Side chain by side chain: a minibinder for bacterial RNA-binding protein S4

Our target is the bacterial RNA-binding protein S4, with this sequence: MEPPSSLRVDKWLWAARFFKTRSLAAAACAGGKVDVNDDAAKPARLVRPGDVIKVTLPQGRRRVARVLVLDDRRGSGEAARRLYEDLTPPEPPRIRQARPPLRPPGAGRPTKRERRDIDQLRGR

Our starting design is a minibinder of 79 residues: SRWARRIDRIVSSARDADEILDRMFDLMVREGVISRRLAEEFKREVERDLREEPPASDAEMRRELREFFILYVFLFLPQ

Folding the sequences together gives this model.
């Protein structure tokens, strides 16, 4: 079988193990957490080798990947890493703090209790 | 946050993965985070994933489900 010349971004994200399930990958795209070549991508957006995918994750993390291989199968973690080139910038050092990104202005700040909960979660 | 505490409580106190999934998705539906139909779909997908790729230990299972539900809440709550 010849590999596909394009593949839905949600399926590719799942195959590359960015998300545990296909539905979660689709939800991330629908929720604006996935960009393809700097444009917000819908779940069905087609990707090709060379495209750059940016994924926004909890706690201010972001992953950046250049598509290398279009595979619609979800293999091992090692196989998944062969599907892309990791372009994620190095994370800033974490200093006792496992906090989410700041909320938009006007959305309200987390309480002290909410911050401690987030810190505890990250500190596992 | 309030969600982080709830997730930790359920993940640490539940008997097994089935109870974690039941309690977490019931909570998310009750709080209006997702619809019951969507919760049932996600639950089936997580159950399939756990069956096809079982965690190596109970501790790993709880860690993975904790991270999974943090991501779910992140995706469905306003930023």
């Amino acid at each position: 079988m010849e590999p596909p010349s394009s593949l839905r971004v949600d399926k590719w994200l799942w195959a590359a193990r960015f998300f545990k399930t296909r539905s979660l990958a689709a939800a991330a795209c629908a929720g604006g957490k996935v960009d393809v070549n700097d444009d917000a991508a819908k779940p069905a957006r087609l990707v090709r080798p060379g495209d750059v995918i940016k994924v926004t994750l909890p706690q201010g993390r972001r992953r950046v990947a250049r598509v290398l291989v279009l595979d619609d199968r979800r293999g091992s973690g090692e196989a998944a890493r062969r599907l892309y080139e990791d372009l994620t910038p190095p994370e800033p050092p974490r200093i006792r703090q496992a906090r989410p990104p700041l909320r938009p202005p006007g959305a309200g700040r987390p309480t002290k209790r909410e911050r401690r909960d987030i810190d505890q979660l990250r500190g596992r | 946050s309030r969600w982080a505490r709830r997730i930790d409580r359920i993940v640490s106190s539940a008997r097994d993965a089935d109870e974690i999934l039941d309690r977490m998705f019931d909570l998310m539906v009750r709080e209006g985070v997702i619809s019951r139909r969507l919760a049932e779909e996600f639950k089936r997908e997580v159950e399939r994933d756990l069956r096809e790729e079982p965690p190596a230990s109970d501790a790993e299972m709880r860690r993975e489900l904790r991270e999974f539900f943090i991501l779910y809440v992140f995706l469905f709550l306003p930023q």

The site centers on a helical stretch of the target, where Ser23 sits beside a hydrophobic patch formed by Leu24, Ala27 and Ala28. Loops supply Phe19, Thr21 and the positive charges of Arg17, Lys20, Lys33 and Arg74, while a strand adds Thr56, Leu57 and Pro58. The binder meets this surface mainly with helices 3 and 4. Every structure and effect here is a model's prediction, plausible but untested by experiment.

Each variant carries replacements in the binder and is built on, and compared with, the best design so far.

We begin in helix 4 with p.Phe74Pro/p.Leu75Tyr. Phe74 lies against the target's strand and Lys33, and Leu75 against its Leu24, Ala28 and Lys33. The variant ranks worse. The model cannot place it reliably, so we have no new contacts to read. Proline may disrupt the helix, but we cannot separate its effect from the tyrosine's.

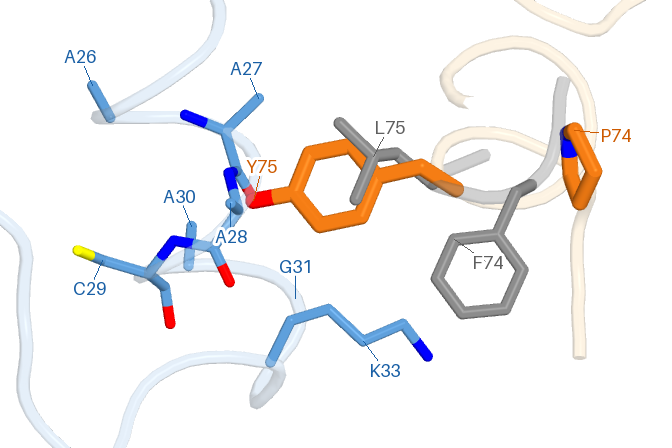
The p.Phe74Pro/p.Leu75Tyr replacements are overlaid on the earlier pose, with old side chains gray, new ones orange, and target residues including Ala27, Ala28 and Lys33 blue. Throughout, dashed lines are the polar contacts of just the one model drawn; the text follows the consensus of the predictions, so the two can differ.

Now take p.Phe74Gln, which changes only the ring lying on the target's strand. Predicted affinity is lower. Again the placement is uncertain, though a polar amide is probably a poor substitute for a broad hydrophobic ring.

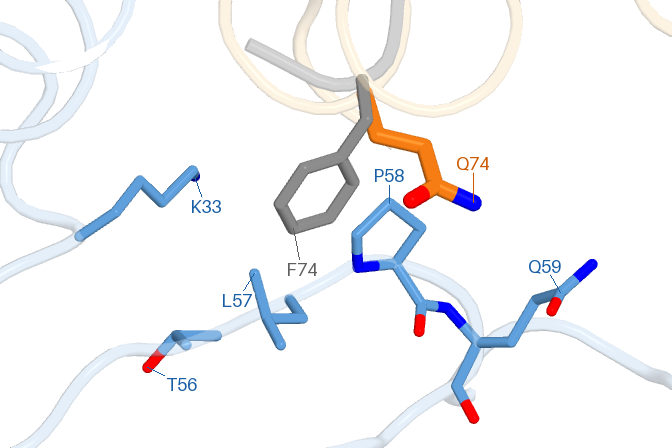
Here p.Phe74Gln is overlaid near target Lys33 and Thr56 through Gln59.

Further along helix 4, p.Phe76Ile replaces a ring resting on target Ala27. This variant ranks far better, and we carry it forward. The binder shifts, and isoleucine only grazes Ala27. Perhaps the smaller side chain lets the helix settle more comfortably, since its own contact does not explain the gain.

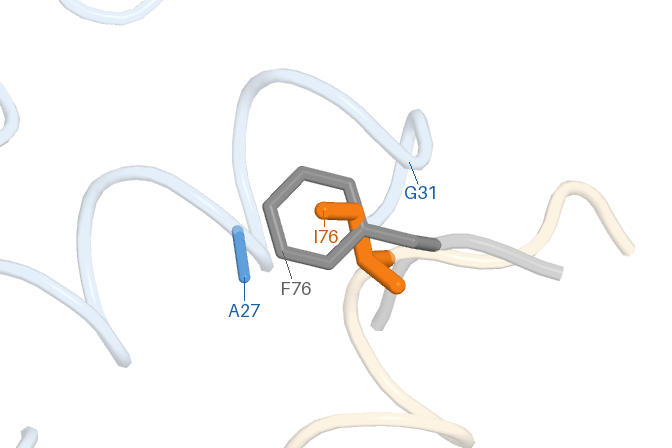
We see p.Phe76Ile beside target Ala27 and Gly31.

Next comes p.Phe42Val/p.Leu75Arg. Phe42, in helix 3, leans on target Ser23, while Leu75 occupies the hydrophobic patch. The pair is predicted to diminish binding greatly. No dependable arrangement emerges. Burying arginine's charge would probably be costly, although valine may contribute too.

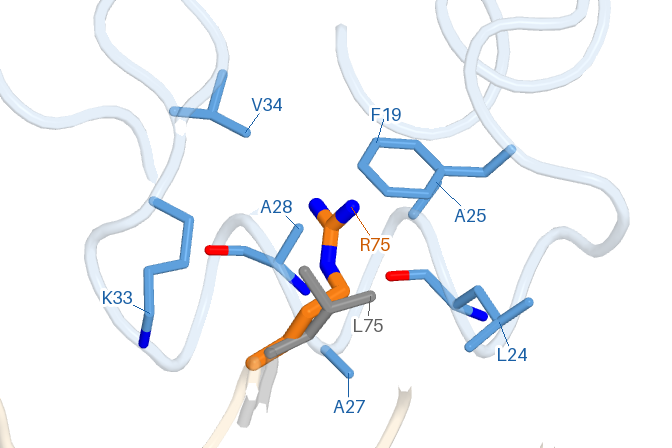
This overlay shows p.Leu75Arg with target Phe19, Leu24, Ala28 and Lys33.

At the binder's tail, p.Gln79Tyr changes a loop residue that just brushes target Lys33. It ranks worse. Tyrosine finds no lasting partner on the target, and the contacts offer no clear reason for the drop.

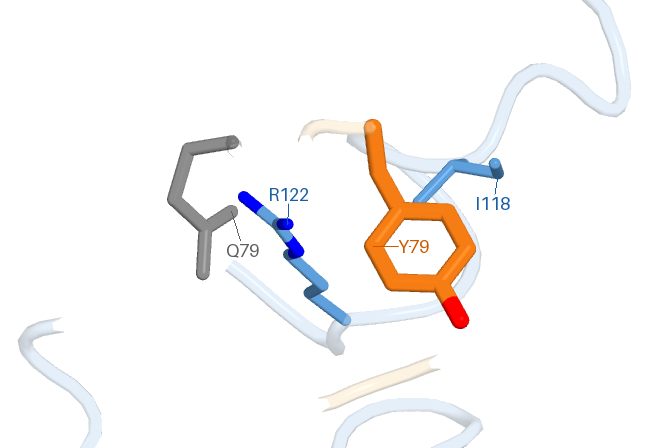
The p.Gln79Tyr replacement appears with target Ile118 and Arg122.

With p.Phe42His/p.Leu75Lys, we return to the residues facing target Ser23 and the hydrophobic patch. Predicted affinity is much lower. The model cannot settle on a pose. A charge at position 75 is again a reasonable suspect, but position 42 has again changed with it.

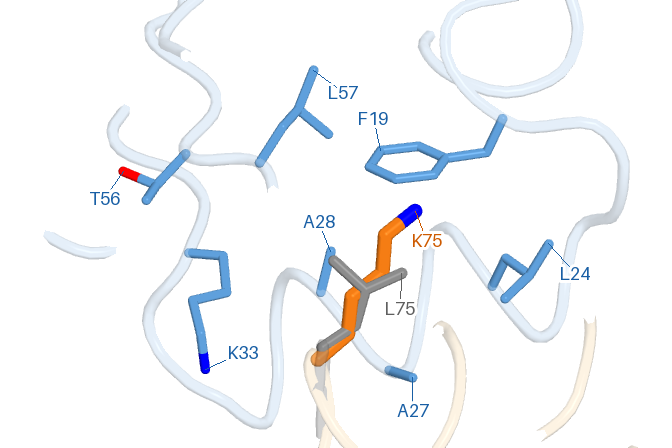
This overlay places p.Leu75Lys among target Phe19, Leu24, Ala28 and Lys33.

What about p.Phe74Glu? In the best design so far, this ring covers target Lys33, Leu57 and Pro58. The variant is predicted to bind far more weakly. The binder moves, and glutamate keeps only Pro58. Binder Asp49 gains a salt bridge to target Arg74, apparently too little to repay the lost packing.

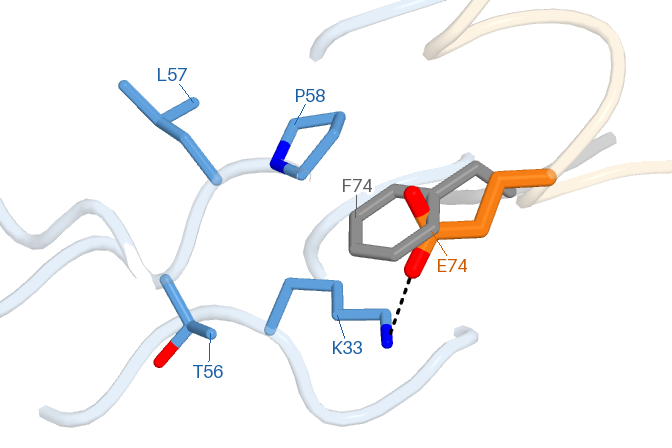
Target Lys33, Thr56, Leu57 and Pro58 are drawn around p.Phe74Glu.

Consider p.Phe42Met/p.Tyr72Ala. Phe42 touches target Ser23, and Tyr72, in helix 4, presses on target Leu24. Together these replacements are expected to enhance affinity greatly, and we keep both. Methionine reaches Leu24 as well as Ser23, while alanine hardly meets Leu24. Removing the tyrosine may make room for the flexible methionine, but neither change is tested alone.

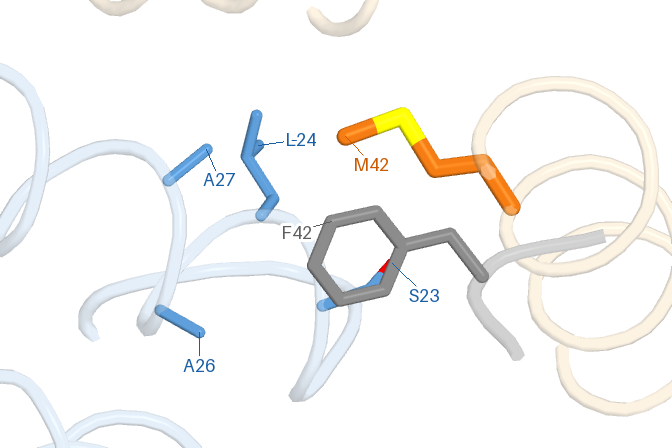
Here is p.Phe42Met beside target Ser23, Leu24, Ala26 and Ala27.

In helix 3 we now make p.Glu45His. Glu45 nestles against target Thr21 and Ser23, and hydrogen bonds to that serine's backbone and side chain. Predicted affinity is lower. Histidine lies against target Arg22 instead, and the binder shifts. Its Glu41 pairs with target Arg8 but nears the like charge of Asp10. Its Met42 gains a backbone hydrogen bond to Ser23 but leaves Leu24, and its Asp49 loses packing and a salt bridge with target Lys20. The glutamate's hydrogen bonds probably hold helix 3 in place.

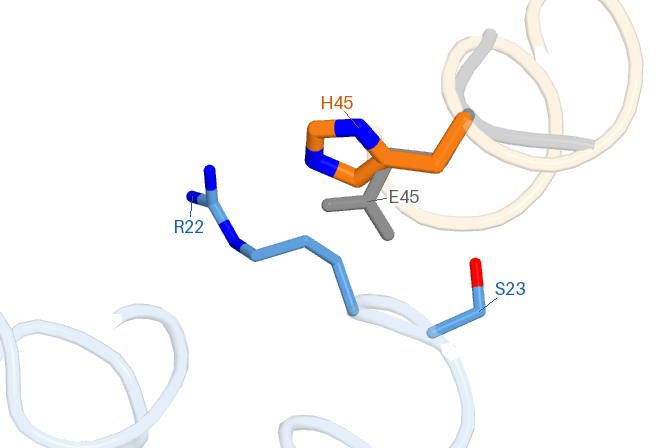
We see p.Glu45His with target Arg22 and Ser23.

The variant p.Glu45Asn/p.Glu67Leu changes that same partner of Ser23, plus a helix 4 residue with no stable target contact. It ranks far worse. Asparagine scarcely reaches Ser23. In the altered pose, binder Leu67 meets target Asp117 and binder Phe68 meets Ser23, but Met42 leaves Leu24 and Asp49 leaves Lys20. Binder Glu41 and Arg48 also approach like charges, target Asp10 and Arg22 respectively. Asparagine may be too short to do the glutamate's job, though leucine could share the blame.

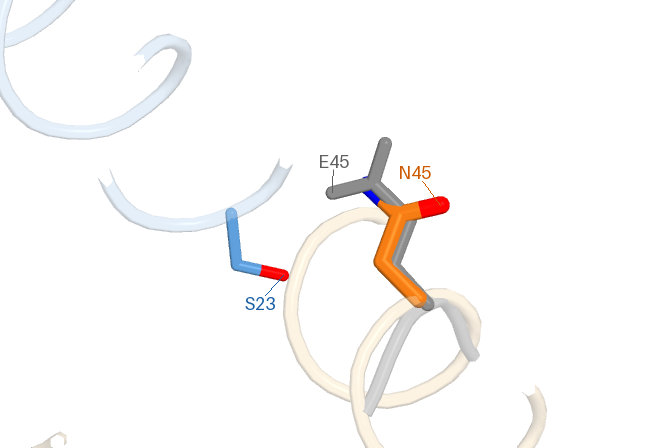
This view shows p.Glu45Asn and target Ser23.

Now consider p.Glu41Lys/p.Phe74Tyr. Glu41, in helix 3, skims target Ser23, and Phe74 covers the target's strand and Lys33. Predicted affinity is about the same, so neither replacement is kept. Lysine stays marginal, and binder Met42 loses Ser23. Tyrosine gives up Thr56 but retains the other packing and hydrogen bonds to the backbone of target Leu57, suggesting that an aromatic ring is what matters here.

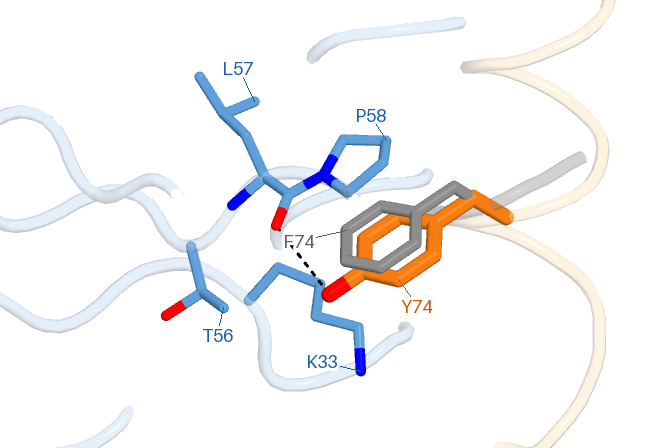
The p.Phe74Tyr replacement appears with target Lys33, Thr56, Leu57 and Pro58.

In p.Asp8Asn/p.Glu45Leu, we change a helix 1 residue without a steady target partner, along with the glutamate bonded to target Ser23. This is expected to reduce affinity. Asn8 remains unengaged, while leucine touches target Arg22 and Ser23 but has no side chain group for hydrogen bonding. The binder shifts, with the same gains and losses elsewhere that we saw for histidine, which points to position 45 as the likelier cause.

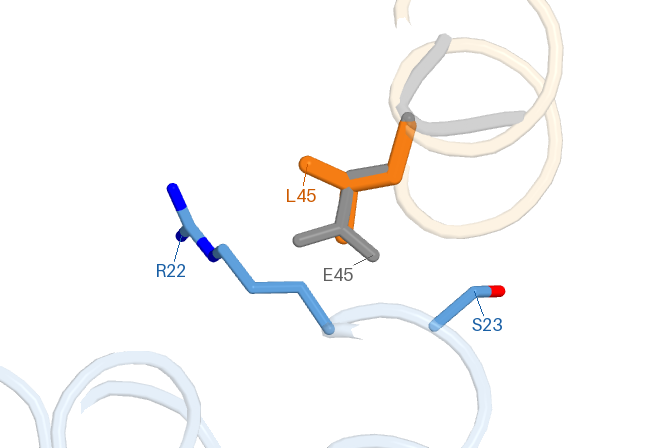
Here p.Glu45Leu sits by target Arg22 and Ser23.

Next is p.Glu45Gln/p.Val46Asn, changing the partner of Ser23 and its helix 3 neighbor, which lightly touches target Lys20 and Thr21. The variant is predicted to bind much more weakly. Glutamine still meets Ser23 and bonds to its backbone, but no longer to its side chain, and Asn46 only grazes it. As the binder moves, its Phe68 reaches Ser23, and its Leu75 gains target Ala27 and a backbone hydrogen bond to Lys33. Yet Met42 again leaves Leu24, and Asp49 leaves Lys20. Glutamate's charge may matter as well as its length, although the second replacement clouds that inference.

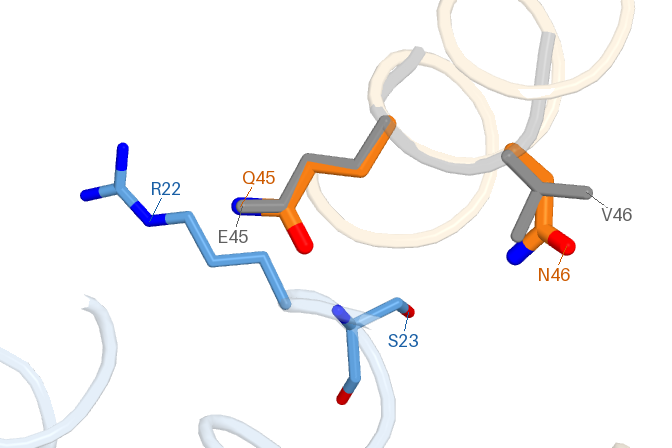
We see p.Glu45Gln/p.Val46Asn near target Arg22 and Ser23.

With p.Asp8Asn/p.Phe74Glu, we combine the unengaged helix 1 position with the ring on the target's strand. Predicted affinity is far lower. Asn8 has no steady partner, Glu74 retains only Pro58, and in the shifted pose binder Glu45 loses its bond to the Ser23 backbone. This echoes p.Phe74Glu alone, so trading the ring for a charge is probably responsible.

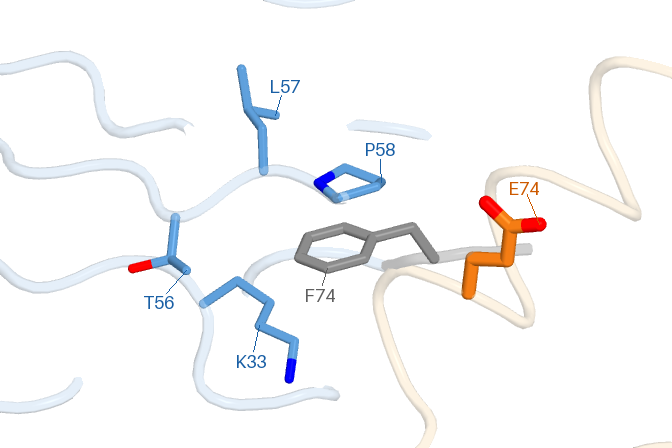
This close-up shows p.Phe74Glu with target Lys33 and Thr56 through Pro58.

The variant p.Phe68Tyr/p.Phe74Tyr adds hydroxyls to helix 4, where Phe68 rests on target Lys20 and Leu24, and Phe74 on the strand and Lys33. Its ranking is essentially unchanged, and we leave it behind. Tyr68 keeps the same partners, and Tyr74 again loses Thr56 while bonding to the Leu57 backbone. Binder Leu75 gains target Ala27, while Met42 loses Ser23 and Leu24. These changes may roughly cancel.

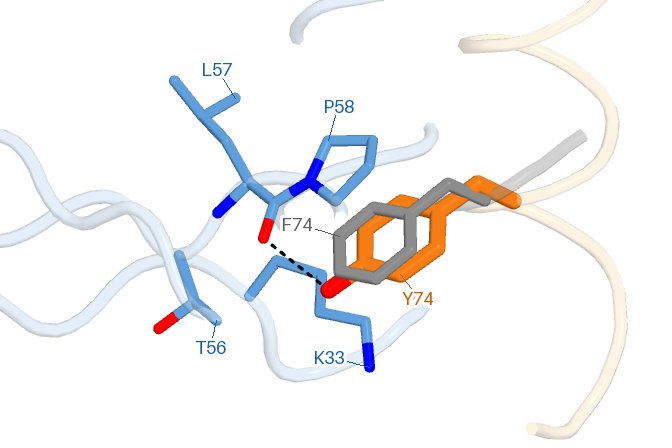
Target Lys33, Thr56, Leu57 and Pro58 accompany p.Phe74Tyr.

Now take p.Glu64Trp/p.Leu77Lys. Glu64, in helix 4, forms a salt bridge with target Lys20, and Leu77, in the tail, brushes target Lys33. The pair is predicted to diminish binding sharply. Tryptophan lies against Lys20 but cannot balance its charge, and binder Asp49 and Phe68 lose that lysine as the pose changes. The backbones of binder residues 74, 75 and 77 now hydrogen bond to Lys33. Dismantling the network around Lys20 probably outweighs this, though neither replacement is isolated.

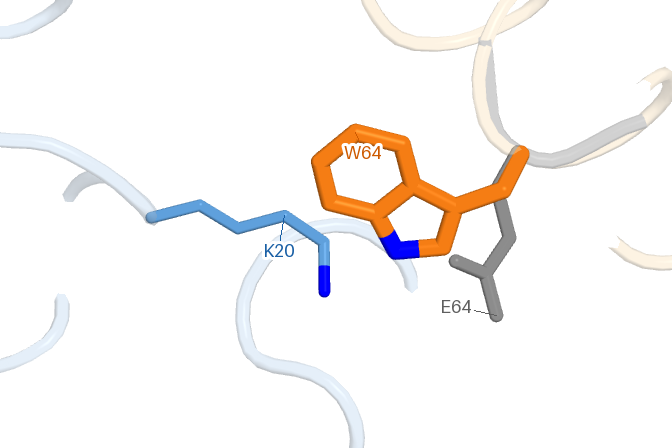
Here is p.Glu64Trp beside target Lys20.

In p.Glu53Asp/p.Leu75Phe, the loop residue Glu53 starts with salt bridges to target Arg17 and Arg74, while Leu75 touches target Phe19, Leu24, Ala28 and Lys33. The variant is predicted to bind more tightly and becomes the best design so far. Aspartate keeps only the Arg17 bridge. Phenylalanine retains leucine's partners and adds Ala27, which binder Ile76 gives up, and binder Phe68 gains target Thr21. Fuller coverage of the hydrophobic patch is a plausible reason, but the credit belongs to the pair.

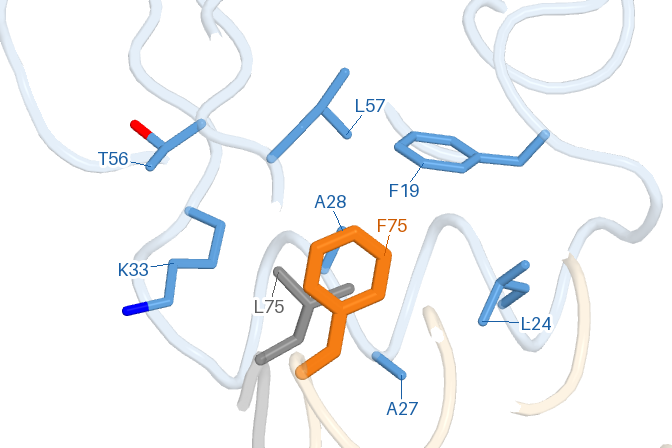
We see p.Leu75Phe among target Phe19, Leu24, Ala27, Ala28 and Lys33.

Consider p.Arg2Tyr/p.Phe68Ile. Arg2, in helix 1, has no persistent target contact, while Phe68 spans target Lys20, Thr21 and Leu24. Predicted affinity hardly changes, and the variant is not kept. Tyr2 stays unengaged, and isoleucine holds Lys20 and Leu24. The binder shifts, with its Glu64 gaining packing against Lys20 while its Met42, Leu71 and Phe75 lose Leu24. Position 68 seems not to need a ring, though the contacts do not explain why those losses cost so little.

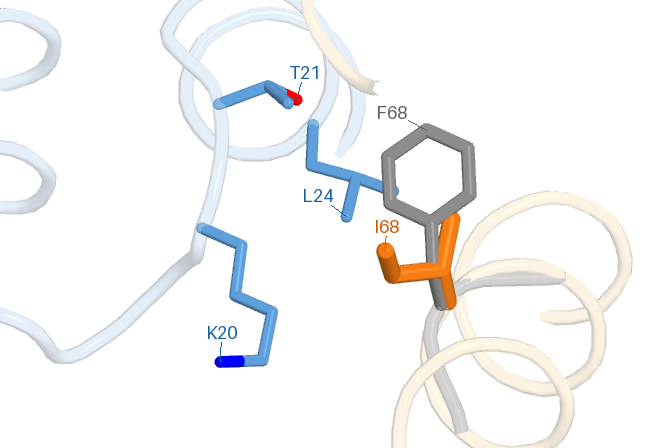
The p.Phe68Ile replacement appears with target Lys20, Thr21 and Leu24.

The best design overall therefore carries p.Phe42Met/p.Glu53Asp/p.Tyr72Ala/p.Leu75Phe/p.Phe76Ile. It ranks far better than the start, and its interface is predicted with confidence. Here is its sequence: SRWARRIDRIVSSARDADEILDRMFDLMVREGVISRRLAEEMKREVERDLREDPPASDAEMRRELREFFILAVFFILPQ

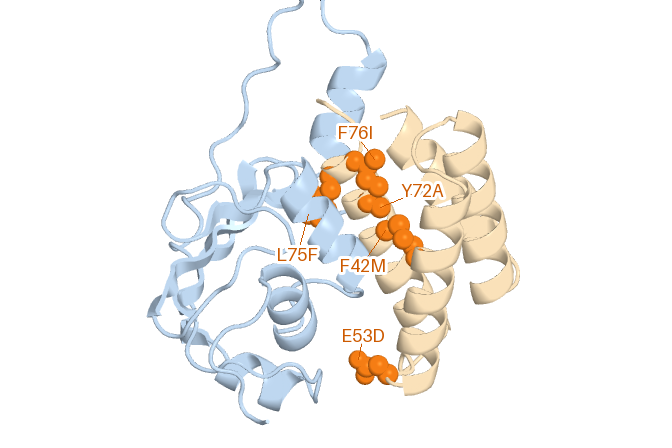
The whole final complex shows the target in pale blue, the binder in pale orange, and the side chains that differ from the start as orange spheres.

So what does this target want? The predictions favor a hydrophobic face on binder helix 4. That means phenylalanine or tyrosine at 74 against the target's strand, phenylalanine at 75 over the patch around Leu24, and Leu71, never varied here, against target Phe19, Leu24 and Pro58. Binder position 68 seems to accept a ring or isoleucine. Bulk is not favored everywhere, since isoleucine outranks phenylalanine at 76, and methionine at 42 with alanine at 72 outranks the original aromatic pair.

Around that face, the predictions favor acidic binder residues: Glu45 hydrogen bonding to target Ser23, Asp49 pairing with target Lys20 and Arg74, Glu64 with Lys20, and Asp53 with Arg17. They argue against replacing Glu45 or putting glutamine or glutamate at 74. With less certainty, because the evidence comes from paired replacements, they also argue against proline at 74, a positive charge at 75, and giving up the salt bridges to target Lys20.